# Mutations at the interface of a minibinder and a DUF669 protein

The target is a DUF669 domain-containing protein from a Planctomycetota bacterium. Its binding site is an arginine-rich surface formed by a helical segment, strands and nearby loops.

Target sequence: MQIDFSEVPEVEDLCSVPAGEYTCTVSEVRESISPAGHARWGLRWEVVEGEWSGRTACWDSLHFSERGLARARFVLRVLGFAADGKLDLEGVSLLGKRARVTVTPEEREDPMTGVKRRQNRVPFTGYAPAPPGGRQG

Starting minibinder, 67 residues: SKLREALKRVLKKHGVSSLLRIFEKKMSEFEGLNKNQIALLIFFIAIEYIDDEELAREIADEVVKEL

Computed backbone of the complex, before any changes:
């Protein structure tokens, strides 16, 4: 018997947090190149404080294509990068950077299979700078 | 609205009419935006479901041209 896991959702995707705003860190960055040759960064936002600490708040993607650049710059600036001119992406590390992240849950239906699942998303401008000093003990 | 009708037609043209419901839930996010900002937001929303940068860009650009 052969099992095809390619369409099985990750356990972390099923363990979302309620809608709200959270202080999060980038706990994983998945880099890829789109078919058109543009950089694409998948960011895992992990809650760093409170009841939901340690949970994945959401994944979000930055697209370094023509229509994706404005949002990519917005997010980079929230994370403290001076993205005002030319920027060498190989010199940028988002891992461990913090932001206030707004998540909204939505039901997503796979158009190929009809399978429905709930997942969190970040609205277009759903980022704000993290509070100074971060976590205090 | 004019944006909703443009979305409906363009999404149907590209065989992704099911995405209209997603855009309808987010219609308030388009309030007060100029055409370029509307295109950026359409791309942002579409790319999460289509995962095809070229198609998402085409949808965004075509919708804005109808406005």
């Amino acid at each position: 018997m052969q099992i095809d896991f390619s369409e099985v959702p990750e356990v972390e995707d099923l363990c979302s947090v309620p809608a709200g705003e959270y202080t999060c860190t980038v706990s994983e960055v998945r880099e890829s190149i789109s078919p058109a040759g543009h950089a694409r960064w998948g960011l895992r936002w992990e809650v760093v404080e409170g009841e939901w600490s340690g949970r994945t708040a959401c994944w979000d993607s930055l697209h370094f294509s023509e229509r994706g650049l404005a949002r990519a710059r917005f997010v980079l600036r929230v994370l403290g990068f001076a993205a005002d001119g030319k920027l060498d992406l190989e010199g940028v590390s988002l891992l461990g950077k913090r932001a206030r992240v707004t998540v909204t849950p939505e039901e997503r239906e796979d158009p190929m299979t009809g399978v429905k699942r709930r997942q969190n998303r970040v609205p277009f401008t759903g980022y704000a700078p993290a509070p100074p000093g971060g976590r205090q003990g | 609205s004019k944006l909703r009708e443009a979305l409906k037609r363009v999404l149907k043209k590209h065989g992704v009419s099911s995405l209209l419901r997603i855009f309808e839930k987010k219609m308030s996010e388009f309030e007060g935006l100029n055409k370029n900002q509307i295109a950026l937001l359409i791309f942002f929303i579409a790319i999460e479901y289509i995962d095809d940068e070229e198609l998402a860009r085409e949808i965004a650009d075509e919708v804005v041209k109808e406005l």

At the outset, binder helix 3 lays hydrophobic side chains against target His63, Arg67, Arg71 and Phe124, and its far end reaches Glu106, Arg108 and Arg121. The following loop and helix 4 bring acidic residues to target Arg40 and Arg67.

All structures and outcomes here are computed, and none is measured. Each mutant is compared with its parent, the best design so far.

## Helix 3 and its surroundings

The F43E mutation compromises predicted affinity. Binder Phe43 rests against target Arg67 and Gly68, whereas the mutant cannot be placed reliably on the target. Despite the nearby arginine, a carboxylate seems a poor substitute for the ring's packing surface. The parent is kept.

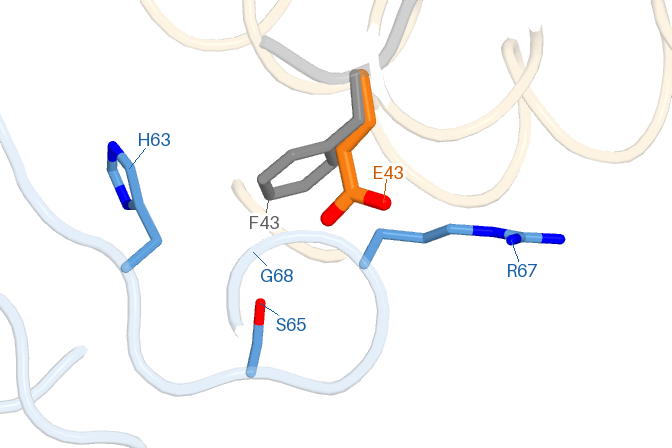
F43E overlaid on the parent's pose, with the old side chain gray, the new one orange and target His63, Ser65, Arg67 and Gly68 blue. Only one of the repeated predictions is pictured each time, with dashes for its possible hydrogen bonds; the description keeps to bonds found in a majority of the models.

With L40N in place, the binder is expected to bind far better. Binder Leu40 lies against target Arg67, Ala70 and Phe124; asparagine keeps the Phe124 contact and hydrogen-bonds to Arg67. A small amide probably suits this charged neighbor better than a hydrocarbon does. This mutant becomes the parent.

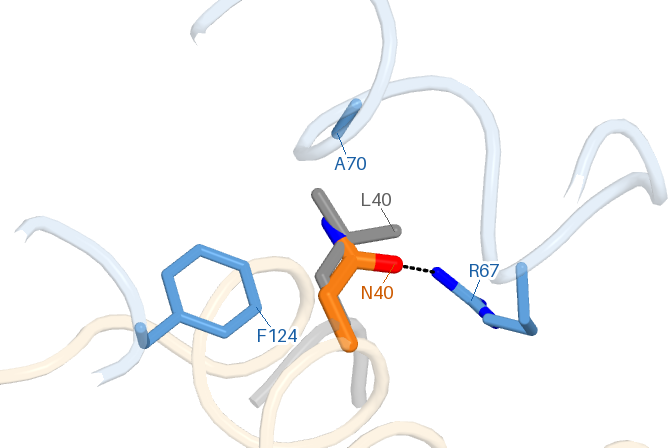
L40N beside target Arg67, Ala70 and Phe124.

Engineered into the parent, E48Q/Y49R tightens modelled binding. Binder Glu48 forms salt bridges with target Arg108 and Arg121, while Gln48 instead hydrogen-bonds to Asp60 and makes a backbone hydrogen bond to Arg121. Binder Tyr49 only grazes the target, but Arg49 pairs with Glu106 and leans on Arg121 despite their like charges.

Elsewhere, binder Glu53 gains a hydrogen bond to target His38, while binder Lys26, Asn40 and Arg57 lose contact with target Glu106, Phe124 and Arg67, respectively. Better matching of the target's acidic residues may explain the gain, though neither mutation is tested alone. Both are carried forward.

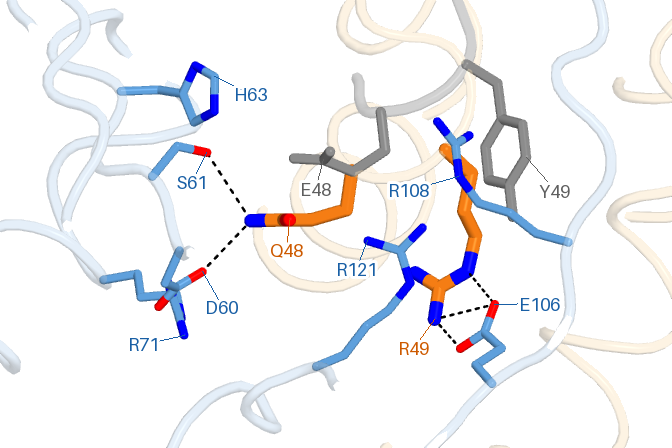
E48Q/Y49R among target Asp60, Glu106, Arg108 and Arg121.

The F43Q/I47N mutant, set against the parent, is a far weaker predicted binder. Binder Phe43 and Ile47 both cover target His63, with Phe43 extending to Arg67 and Gly68. The amides yield no dependable complex, plausibly because they remove a hydrophobic patch, and are discarded.

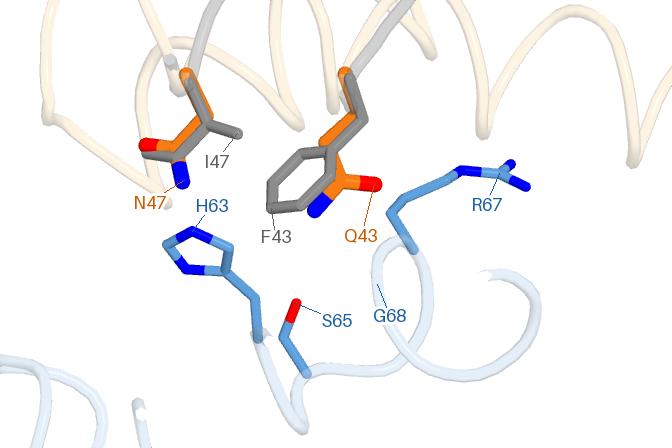
F43Q/I47N overlaid on the parent's pose near target His63, Arg67 and Gly68.

Predicted affinity improves with K26N/L41V. Neither lysine nor asparagine at binder position 26 holds a steady contact, and Val41 touches target Phe124 as Leu41 does. Binder Ile22 now meets target Glu106, and binder Arg49 shifts its packing from target Arg121 to Arg108. These contacts do not clearly explain the gain. Both mutations join the parent.

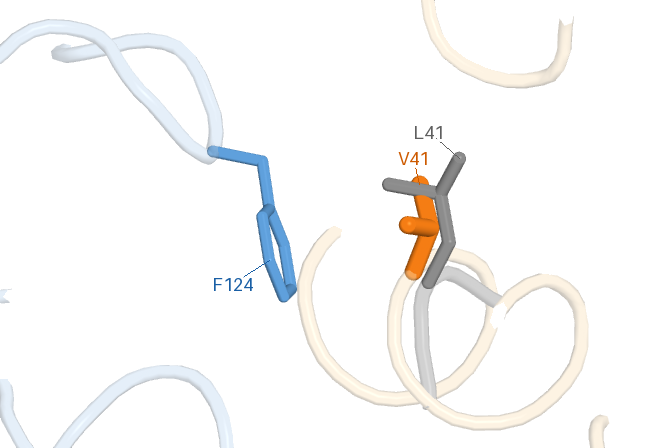
L41V beside target Phe124.

## The acidic turn and the helix 3 face

With D51Y/E53L, the binder is expected to bind far worse. Binder Asp51 forms a salt bridge with target Arg40, and binder Glu53 hydrogen-bonds to target Ser34 and His38. The mutant has no well-defined placement, suggesting that this polar patch needs polar partners. The parent stands.

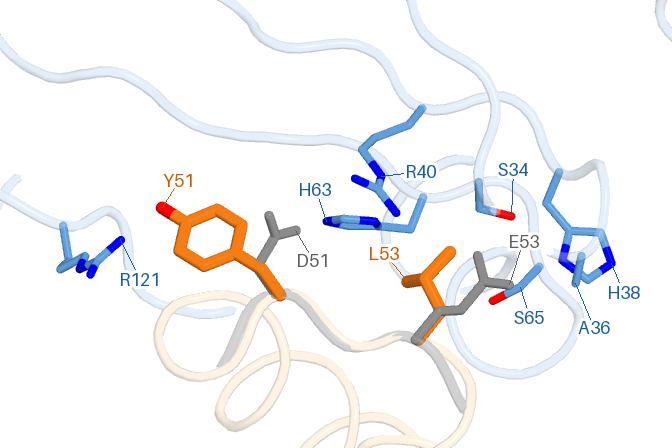
D51Y/E53L overlaid on the parent's pose near target Ser34, His38 and Arg40.

Introducing F44E loosens computed binding. Binder Phe44 sits against target Arg71, Pro123 and Phe124. Glutamate loses Pro123 but adds a salt bridge to Arg71, and target Arg121 trades its bond with binder Gln48 for bonds with Asn26 and Glu29. The new polar contacts apparently do not repay the lost aromatic packing, and Phe44 stays.

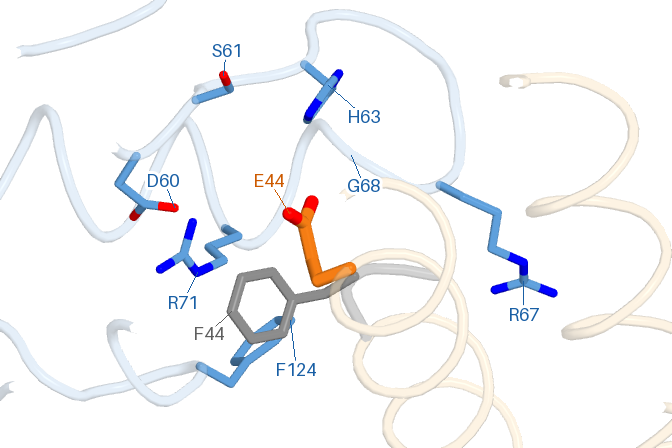
F44E near target His63, Arg71 and Phe124.

Compared with the parent, Q48Y is a much weaker binder in the prediction. Binder Gln48 bonds to target Asp60 and Arg121; tyrosine lies against Arg121, moves the backbone hydrogen bond to Arg108 and loses Asp60. The earlier Glu48 shows a similar arrangement, which suggests that glutamine's link to Asp60 matters. Gln48 is retained.

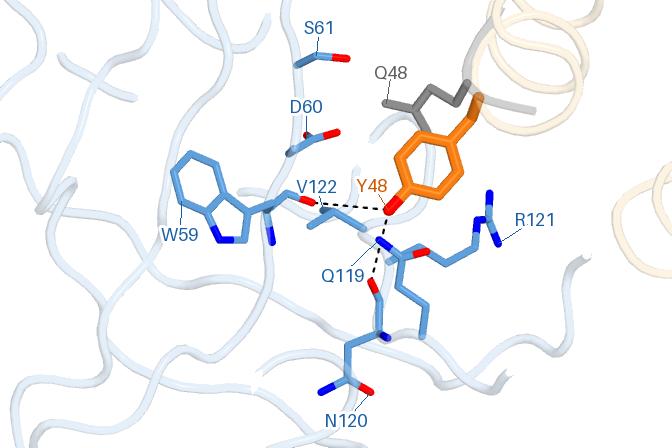
Q48Y near target Asp60, Ser61 and Arg121.

Predicted affinity is severely compromised by A39L/R49G. In the parent, binder Ala39 touches target Arg67, and binder Arg49 engages target Glu106 and Arg108. No reliable complex emerges for the mutant, which is dropped. Added bulk, a lost salt bridge or glycine's low helix propensity could each contribute.

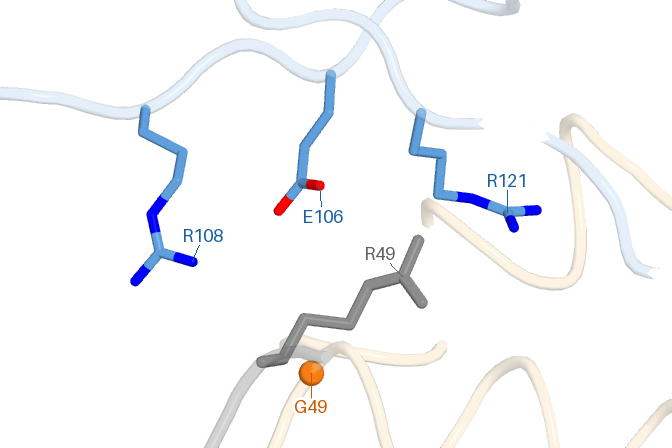
R49G beside target Glu106, Arg108 and Arg121.

Carrying F43M/E53R, the binder is expected to bind much less well. The mutations replace the ring lying on target His63, Arg67 and Gly68 and reverse the charge facing Ser34 and His38. The binding geometry becomes uncertain, perhaps partly through repulsion from target Arg40. Neither mutation is kept.

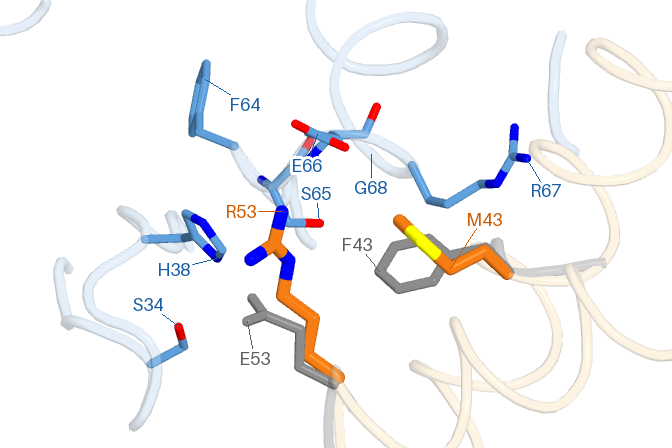
F43M/E53R overlaid on the parent's pose near target Ser34, His38, Arg67 and Gly68.

Built into the parent, F43W/F44L greatly loosens modelled binding. The binder's adjacent phenylalanines span target His63, Arg67, Gly68, Arg71, Pro123 and Phe124, and their replacements find no convincing fit. Since both remain hydrophobic, shape probably matters at one position or both. The phenylalanines stay.

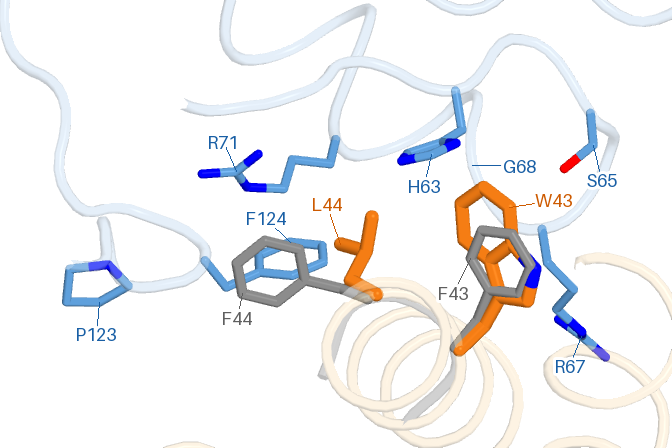
F43W/F44L overlaid on the parent's pose near target His63, Arg67, Arg71 and Phe124.

## Contacts around target Arg67 and Arg40

The A39L/N40R mutant is a far weaker predicted binder than the parent. Binder Leu39 touches target Arg67 as alanine does, but binder Arg40 only brushes the surface, giving up asparagine's hydrogen bond to Arg67. Binder Asn36 also loses its bond to that arginine, and binder Arg57 moves close to it. Crowding of positive charge is a plausible cause, and the pair is rejected.

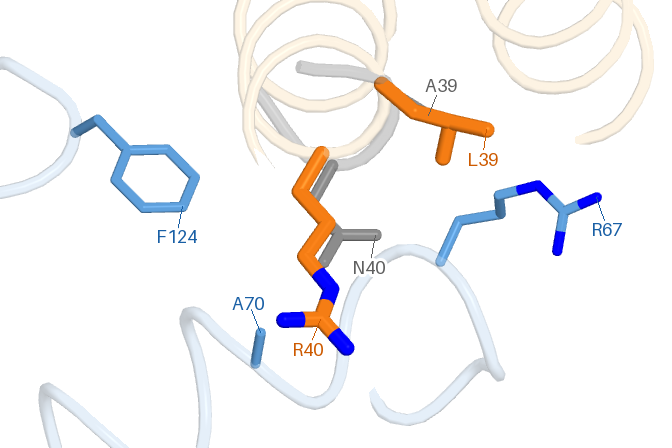
A39L/N40R beside target Arg67, Ala70 and Phe124.

Computed affinity falls sharply with D51K/D61Y. Binder Asp51 and Asp61 form salt bridges with target Arg40 and Arg67, respectively. Neither replacement can do so, which may be why the mutant lacks a settled position. Both aspartates are retained.

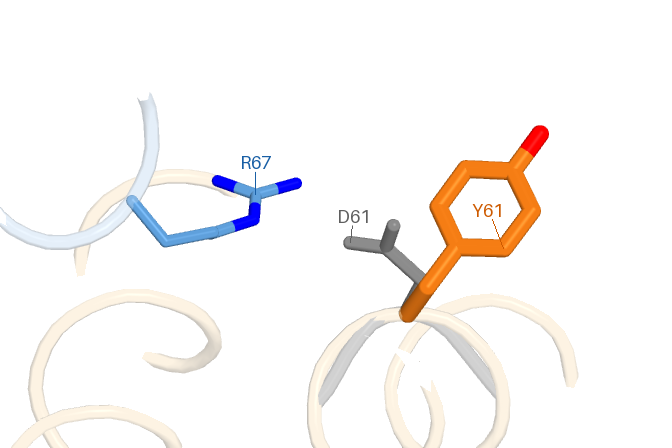
D61Y overlaid on the parent's pose beside target Arg67.

With D51Q/E53L in place, binding is expected to be far worse. Glutamine keeps binder position 51 polar but lacks the charge that pairs with target Arg40, and leucine's side chain cannot hydrogen-bond to target Ser34 or His38. The complex is again poorly defined, possibly owing to Leu53, which it shares with D51Y/E53L. The parent is unchanged.

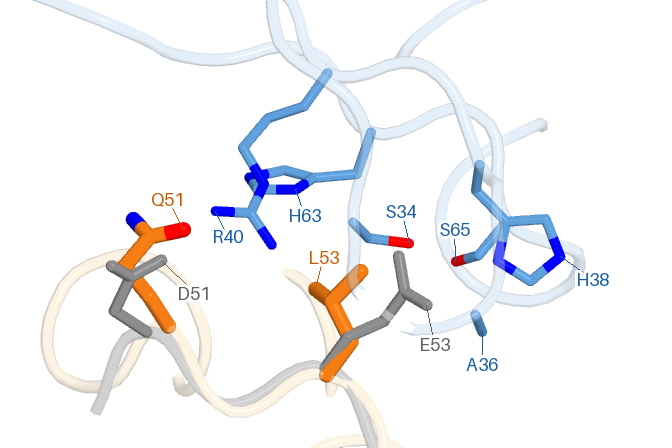
D51Q/E53L overlaid on the parent's pose near target Ser34, His38 and Arg40.

Introduced alone, E53F greatly weakens predicted binding. Binder Glu53 hydrogen-bonds to target Ser34 and His38 and nestles against Ser65, whereas phenylalanine gives no trustworthy arrangement and is set aside. Changing this position is thus enough for a large loss.

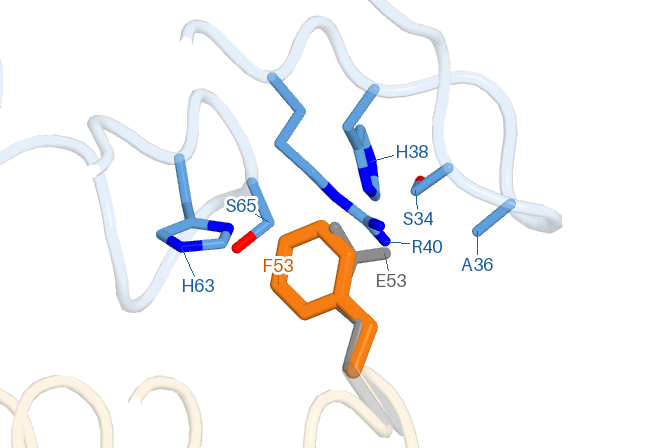
E53F overlaid on the parent's pose near target Ser34, His38 and Ser65.

The E53H mutant, set against the parent, is a much weaker modelled binder. Histidine can form hydrogen bonds, yet no reliable placement replaces glutamate's hold on target Ser34 and His38. The patch seems to require the carboxylate's charge or shape as well as polarity, and Glu53 stays.

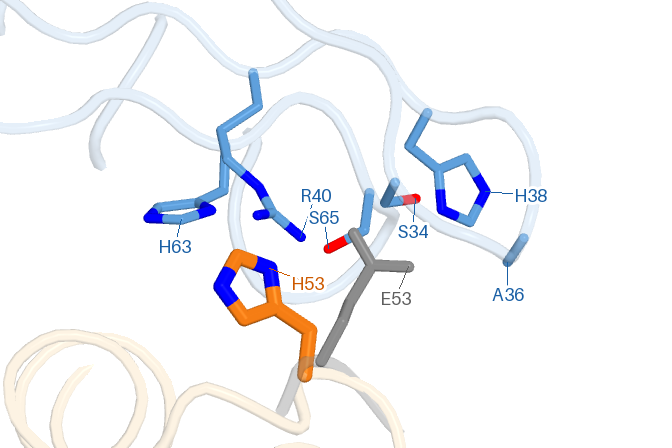
E53H overlaid on the parent's pose near target Ser34, His38 and Arg40.

## Contacts around target Phe124 and Glu106

Predicted affinity is heavily compromised by E29Y/F43V. Binder Glu29, in helix 2, hydrogen-bonds to the backbone of target Phe124, while binder Phe43 covers target His63, Arg67 and Gly68. The mutant cannot be positioned with confidence and is dropped. Valine may be too short, but its effect cannot be separated from tyrosine's.

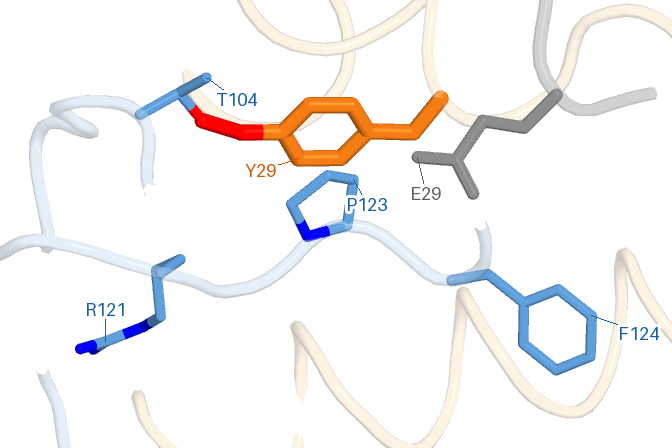
E29Y near target Thr104, Arg121, Pro123 and Phe124.

With F44W/R49K, the binder is expected to bind far worse. Binder Trp44 keeps target Arg71 and Phe124 but loses Pro123. Binder Lys49 lacks arginine's salt bridge to target Glu106 and sits near the like-charged Arg108, and binder Gln48 loses its bonds to target Asp60 and Arg121. These conservative mutations appear to disturb the neighboring polar network, and neither is adopted.

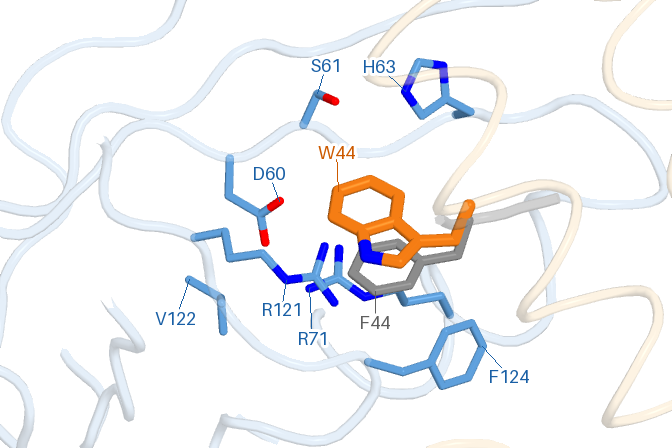
F44W near target Asp60, Arg71, Arg121 and Phe124.

Engineered into the parent, E29Y/R49Y loosens computed binding by a wide margin. It replaces the binder residues that bond to the target's Phe124 backbone and Glu106 side chain. Losing those links may explain why no clear binding mode appears. The parent is kept.

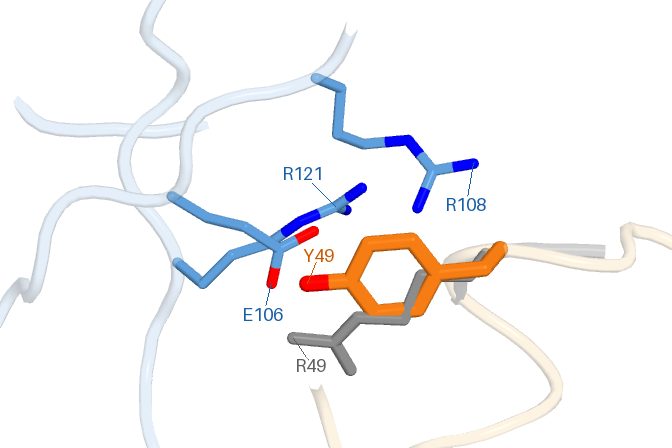
R49Y overlaid on the parent's pose near target Glu106, Arg108 and Arg121.

## The whole interface

The best design carries K26N/L40N/L41V/E48Q/Y49R. It is predicted to bind far better than the starting design, with a confidently modelled interface.

Final sequence: SKLREALKRVLKKHGVSSLLRIFEKNMSEFEGLNKNQIANVIFFIAIQRIDDEELAREIADEVVKEL

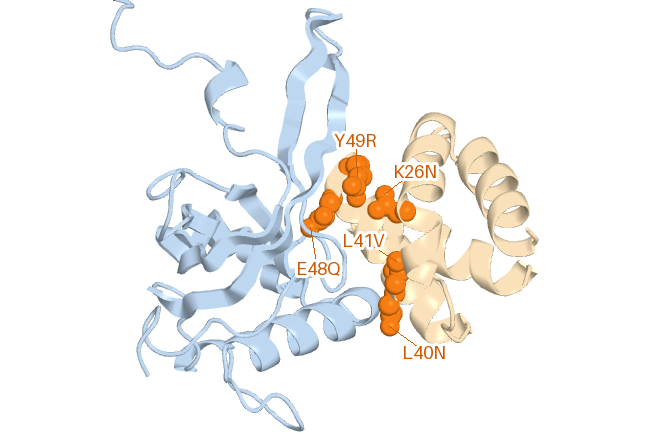
The final complex, with the target pale blue, the binder pale orange and side chains that differ from the start as orange spheres.

The predictions favor a hydrophobic center on binder helix 3: Phe43 and Ile47 over target His63, Phe44 against Arg71, Pro123 and Phe124, and Val41 beside Phe124. Around it they favor closely matched polar groups. Binder Asn36, Asn40 and Asp61 engage target Arg67, with Asn40 providing the one gain traceable to a single mutation. Binder Gln48 and Arg49 meet target Asp60 and Glu106, binder Asp51 pairs with target Arg40, and binder Glu53 bonds to target Ser34 and His38.

Single mutants argue against glutamate at binder position 43 or 44, tyrosine at 48, and phenylalanine or histidine at 53. With less certainty about the individual causes, paired mutants argue against resizing the phenylalanines, replacing Glu29, Arg49 or the interface aspartates, and adding bulk and positive charge beside target Arg67.